Target, Mini-ribonuclease 3 from Bacillota: MFNNLNNFPSRPRLLSPSSLAYIGDSVFEVFIRTFLLEKGGKPNRLHQEAIKYVNATAQANLLEELRPELTKEEAVIVRRGRNTKTNSPSNVDQATYQYSTAFEALIGYLYLAGEEERLLELFAKIKELLHADRD

Starting design, an 82-residue minibinder: QEEEKEEENEEIKKLIDALEDLADFFEEYAEELKELIKESEDGDDEDGKEYKEGLKILIEKLESFKKKVQKIIEELRKKLAQ

Computed backbone of the complex, before any changes:
Amino acid sequence: MFNNLNNFPSRPRLLSPSSLAYIGDSVFEVFIRTFLLEKGGKPNRLHQEAIKYVNATAQANLLEELRPELTKEEAVIVRRGRNTKTNSPSNVDQATYQYSTAFEALIGYLYLAGEEERLLELFAKIKELLHADRD
Amino acid sequence: QEEEKEEENEEIKKLIDALEDLADFFEEYAEELKELIKESEDGDDEDGKEYKEGLKILIEKLESFKKKVQKIIEELRKKLAQ
């Protein structure tokens, strides 16, 4: 369990939204790949299956599904992550990048804030959504 | 002032502790996966090789994540020195 992570900061906002998003990216990727390993996915396709769920479009869709369940504090973090768009690359899909960044910043924030139960609740919901969209 | 700076430094220390725990988790998980590869009895057929390759990719990502987290920790420690 993550109970031994109890020295969590009370102010993860001291990190930039991009740093929060990078932390969230790493946490979410580990979550997805562990989830696929536990399902006993096909050999060599672990990486290809993970890409289906960690890409910016998938993350943006997950954020929209989670939006009604966000607390006020979580909504602030999501808004900060979306506002990073002013520094995005000039490529198309800026809105998608903004939403994926917001999703990742939310995950990173919850991890660093020590919100273990909340993070596990969101992961359980994400697992449900990924099962429903499998087909 | 001085109390506010001290409170901010304590929160930075807590943030560093959380990030160090995360980096340790990435390292420990990577080591567990390396042991899983060593214990695999399916290693010589095409399916076993492909499975091990998938695990190796995850190991590489975990090691990369650890390094990036450590760089963030270094930046935070510089803030404490100020």

Two binder helices cover the site, which spans the target's N7 to L15 stretch, a helical face from S19 to L37, and patches around P43 and Y111. All structures and outcomes here are computed, and none is measured.

## Candidate 1

Q: True or false: Y to H at position 29 would favor binding.

A: False; it is predicted to disfavor binding strongly. The tyrosine touches target V30 and hydrogen-bonds to T34. Histidine may be too short to do both, but the model cannot place this binder reliably.

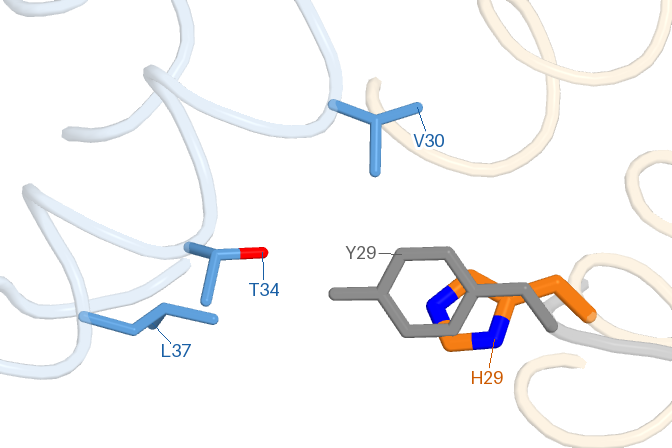
Y (gray) to H (orange) at position 29, with target V30, T34 and L37 in blue. Each close-up shows one of several predicted models, with close polar atoms joined by dashes; some don't hold up in repeat predictions, and the text doesn't count them.

## Candidate 2

Q: Can I order A to R at position 18 without worrying about losing binding?

A: Yes, predicted binding improves greatly. Alanine only grazes target P9, Y111 and L112. Arginine lies against F8, Y111 and L112 and hydrogen-bonds to the Y111 backbone, so its long stem probably fills space while its tip anchors it. This becomes the working design.

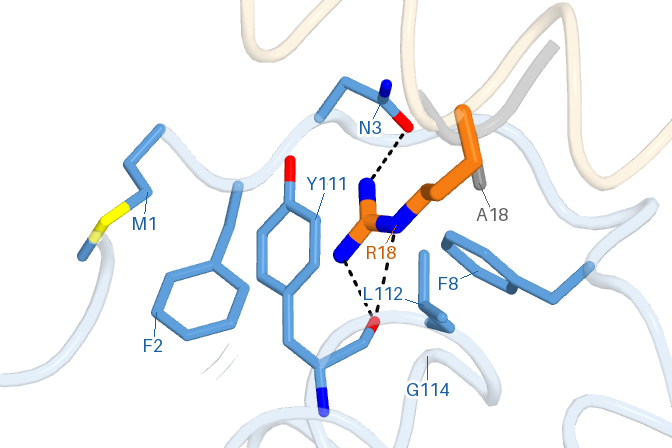
A to R at position 18, with target F8, Y111 and L112.

## Candidate 3

Q: Is F to R at position 25, with F to L at position 26, positive, negative or null for affinity?

A: Negative, by prediction. Both phenylalanines touch target V30, whereas their replacements contact the target's N-terminus, arginine hydrogen-bonding to the backbone of M1, N3 and N4. Binder E11 also loses its hydrogen bonds to target S10. Neither mutation can be blamed alone.

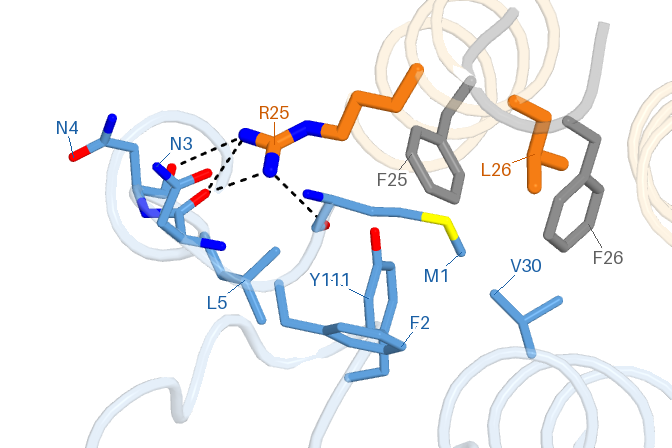
F to R at position 25 and F to L at position 26, with target M1, N3, N4 and V30.

## Candidate 4

Q: True or false: L to S at position 58 would favor binding.

A: False; computed binding falls sharply. Leucine rests against target R33, and serine hydrogen-bonds to it instead. Nonpolar contact with that arginine seems worth more than the new bond.

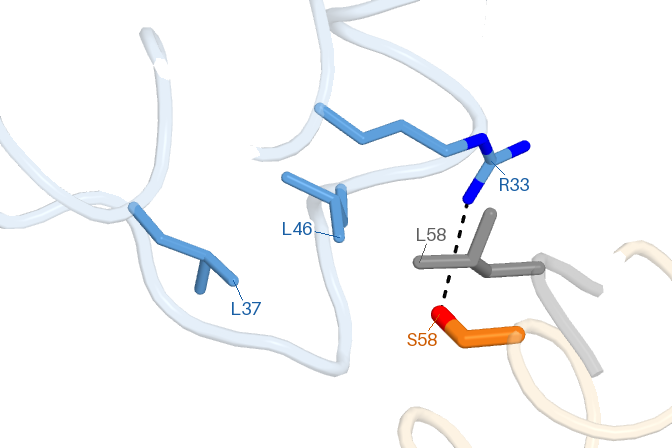
L to S at position 58, with target R33, L37 and L46.

## Candidate 5

Q: Can I safely order L to M at position 15 with K to H at position 61?

A: No, expect a large drop in binding. Methionine keeps most of leucine's neighbors but loses target L112. Histidine hydrogen-bonds to target R33 but gives up lysine's salt bridge with E29. Either loss could matter.

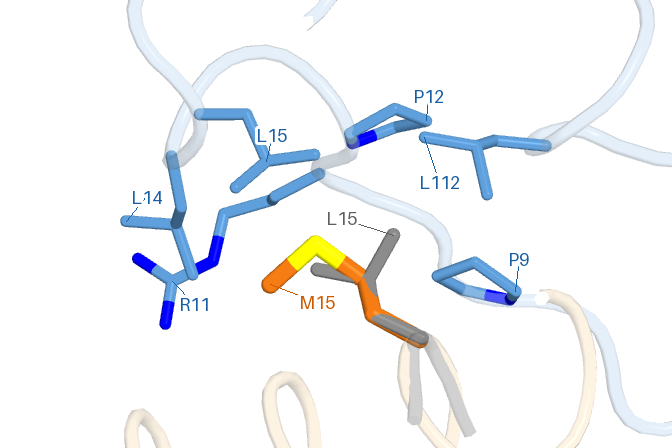
L to M at position 15, with target P9, L14, L15 and L112.

## Candidate 6

Q: How does L to I at position 58 rate for affinity: positive, negative or null?

A: Strongly negative, the model says. Isoleucine only brushes target R33 and L46. It is as oily as leucine but branches nearer the backbone, so, taken with serine, it suggests that leucine's shape matters.

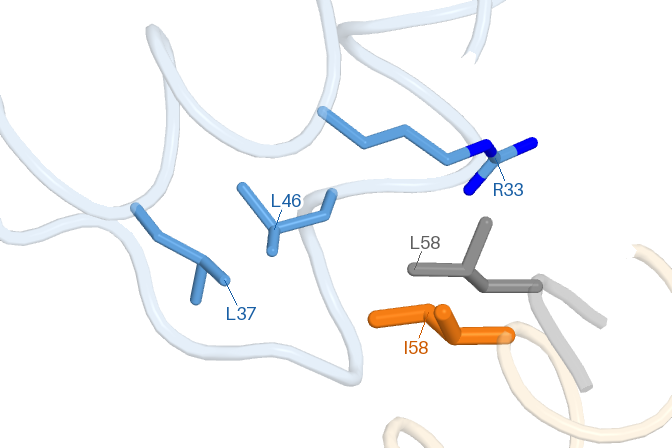
L to I at position 58, with target R33, L37 and L46.

## Candidate 7

Q: True or false: F to E at position 26, with Y to F at position 29, would favor binding.

A: False; predicted binding is far worse. No trustworthy bound structure emerges. Glutamate would put a charge where a ring covers target S26 and V30, and phenylalanine lacks the hydroxyl that bonds to T34, but their effects cannot be separated.

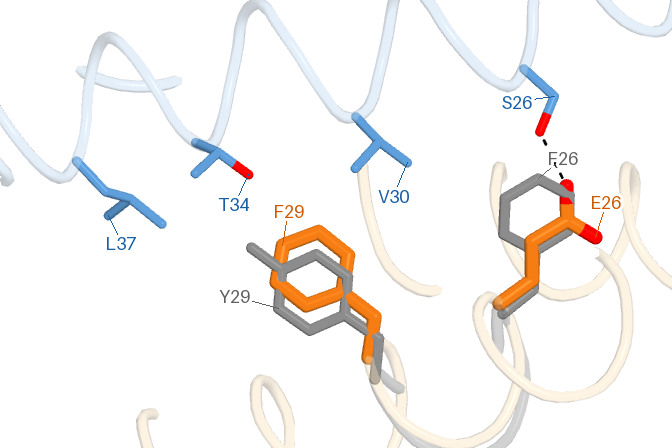
F to E at position 26 and Y to F at position 29, with target S26, V30 and T34.

## Candidate 8

Q: Can I order F to K at position 65 and keep binding?

A: No, modelled binding drops steeply. The ring spans target Y22, S26, E29 and V30. Lysine forms salt bridges with D25 and E29 but leaves Y22 and V30, and binder Y29 loses its bond to target T34. Charge pairing apparently cannot replace the ring's broad coverage.

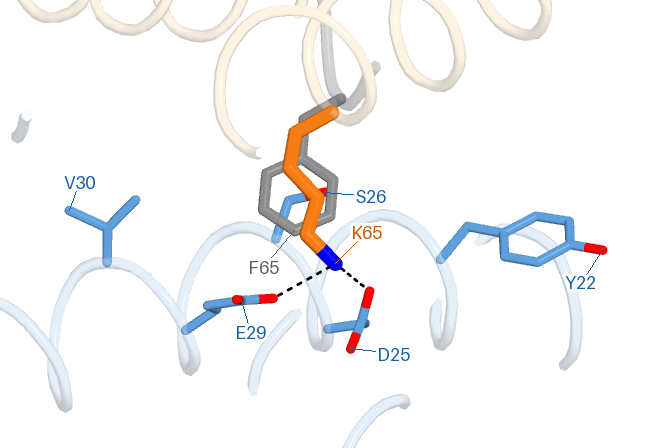
F to K at position 65, with target Y22, D25, E29 and V30.

## Candidate 9

Q: Positive, negative or null for affinity: Y to W at position 29?

A: Heavily negative, as computed. Tryptophan may be too bulky for tyrosine's place beside target V30 and T34, though the complex is too uncertain to show its contacts.

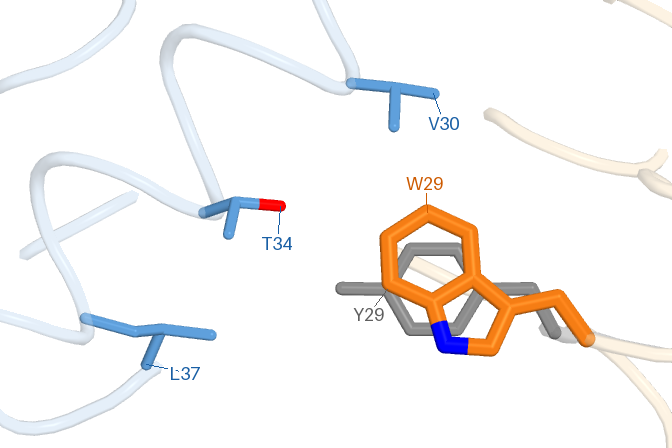
Y to W at position 29, with target V30, T34 and L37.

## Candidate 10

Q: True or false: K to Y at position 61 would favor binding.

A: False; a large loss is predicted. Tyrosine still touches target E29 and R33 and removes a positive charge near R33, but cannot form the salt bridge with E29. That attraction probably outweighs the repulsion, consistent with the histidine candidate.

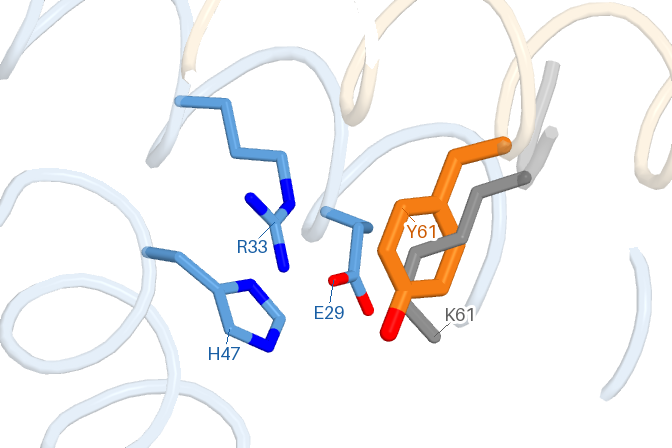
K to Y at position 61, with target E29, R33 and H47.

## Candidate 11

Q: Is it safe to order L to M at position 15 with F to Y at position 65?

A: No, expected binding is much weaker. Methionine loses target P12 and L112. Tyrosine gains a hydrogen bond to target E29 but loses Y22 and V30. Both shed nonpolar contacts, so either may be responsible.

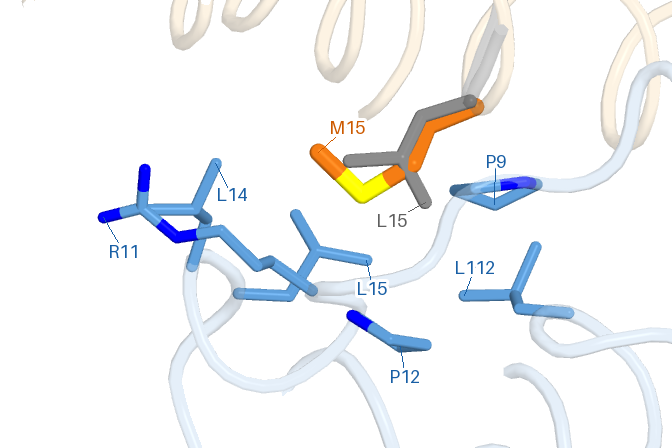
L to M at position 15, with target P9, P12 and L112.

## Candidate 12

Q: Is E to A at position 7, with F to Y at position 26, positive, negative or null for affinity?

A: Positive, by prediction. Position 7 only skims target R11 either way. Tyrosine keeps the ring against target S26 and V30 and adds hydrogen bonds to S26 and the V27 backbone. That is a plausible explanation, but neither mutation is tested alone. Both join R18 in the working design.

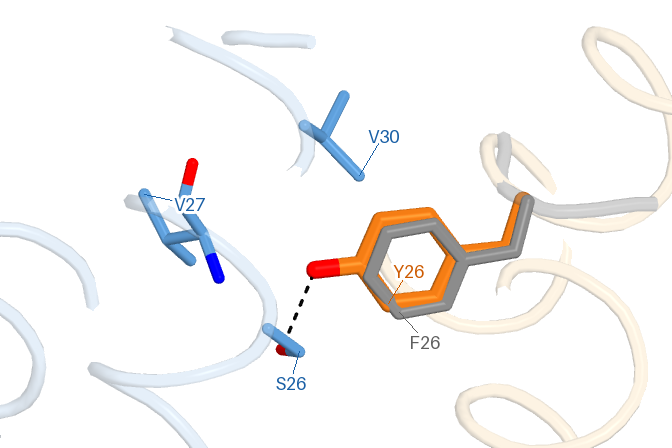
F to Y at position 26, with target S26, V27 and V30.

## Candidate 13

Q: True or false: L to M at position 15, with Y to W at position 29, would favor binding.

A: False; modelled binding is far poorer. Methionine trades target L112 for L14, while tryptophan keeps V30 but loses the hydrogen bond to T34. This pair alone cannot tell us which matters.

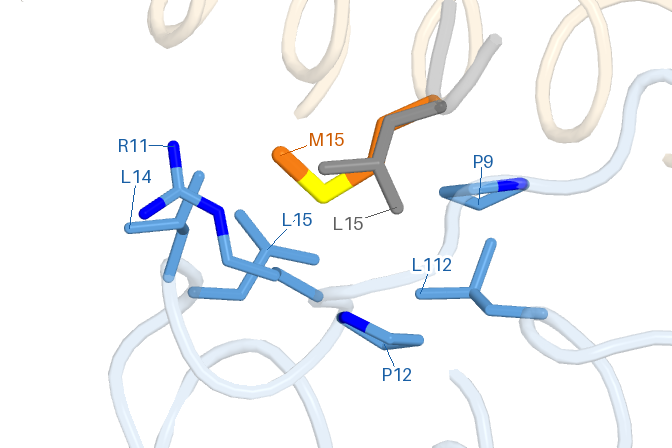
L to M at position 15, with target P9, L14 and L112.

## Candidate 14

Q: Can I order Y to W at position 29 alone on the current working design?

A: No, predicted binding falls greatly. The bond to target T34 disappears again, and binder L55 again leaves target L37. Tryptophan is thus enough for a large loss without methionine.

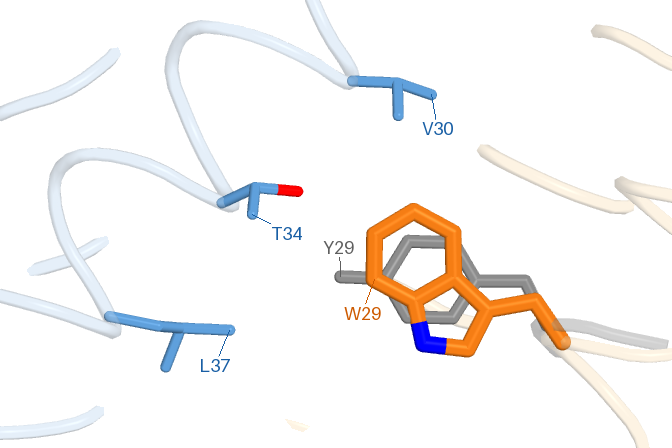
Y to W at position 29, with target V30, T34 and L37.

## Candidate 15

Q: How does K to R at position 14 rate for affinity?

A: Strongly negative in the model. Lysine lies along target N7, F8 and P9. Arginine finds no lasting contact, and binder E11 loses its hydrogen bonds to target S10. With charge unchanged, fit against this loop is the likelier cause.

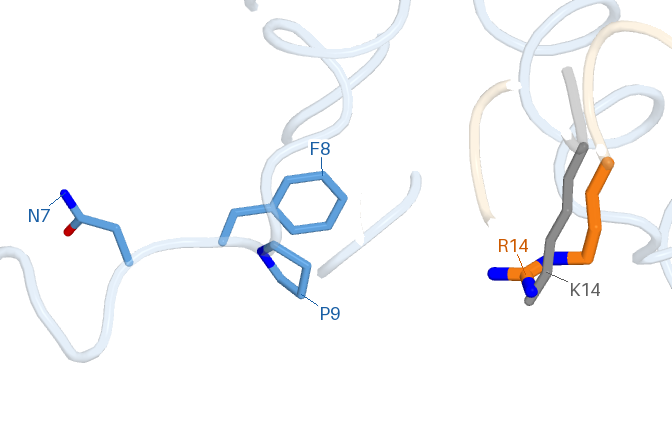
K to R at position 14, with target N7, F8 and P9.

## Candidate 16

Q: True or false: L to F at position 22 would favor binding.

A: False; computed binding is much worse. Phenylalanine keeps target V27 and Y111 and adds I23, but binder F65 loses target V30 and binder I72 loses target S19. The larger ring may nudge the second helix out of place.

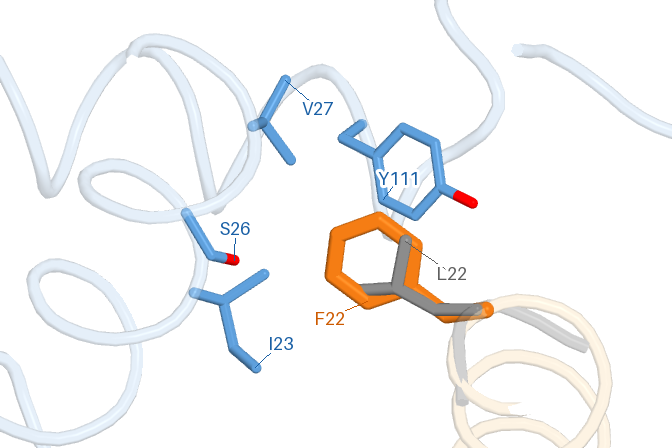
L to F at position 22, with target I23, V27 and Y111.

## What the target wants

The best design is candidate 12, predicted to bind far better than the start. It carries E to A at position 7, A to R at position 18 and F to Y at position 26.

Its sequence: QEEEKEAENEEIKKLIDRLEDLADFYEEYAEELKELIKESEDGDDEDGKEYKEGLKILIEKLESFKKKVQKIIEELRKKLAQ

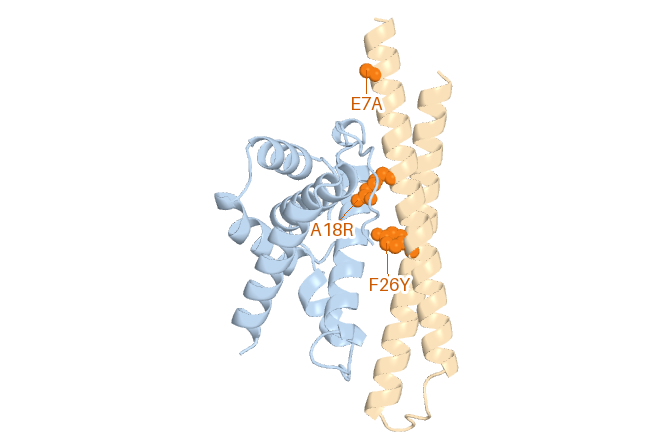
The final complex, with the target pale blue, the binder pale orange and the mutated side chains as orange spheres.

On the binder's first helix, the predictions favor a long arginine at 18 reaching target Y111, and tyrosines at 26 and 29 that cover target V30 while hydrogen-bonding nearby. They favor keeping lysine at 14 along the target's loop and leucine at 15 and 22. On the second helix, they favor leucine at 58 against target R33, lysine at 61 paired with target E29, and phenylalanine at 65 across target Y22 and V30. The evidence for binder positions 15 and 26 comes only from paired mutations.

The predictions disfavor extra bulk at binder positions 22 and 29, and even mild-looking swaps at 14 and 58. Above all, they favor polar bonds added on top of nonpolar contact over bonds gained at its expense.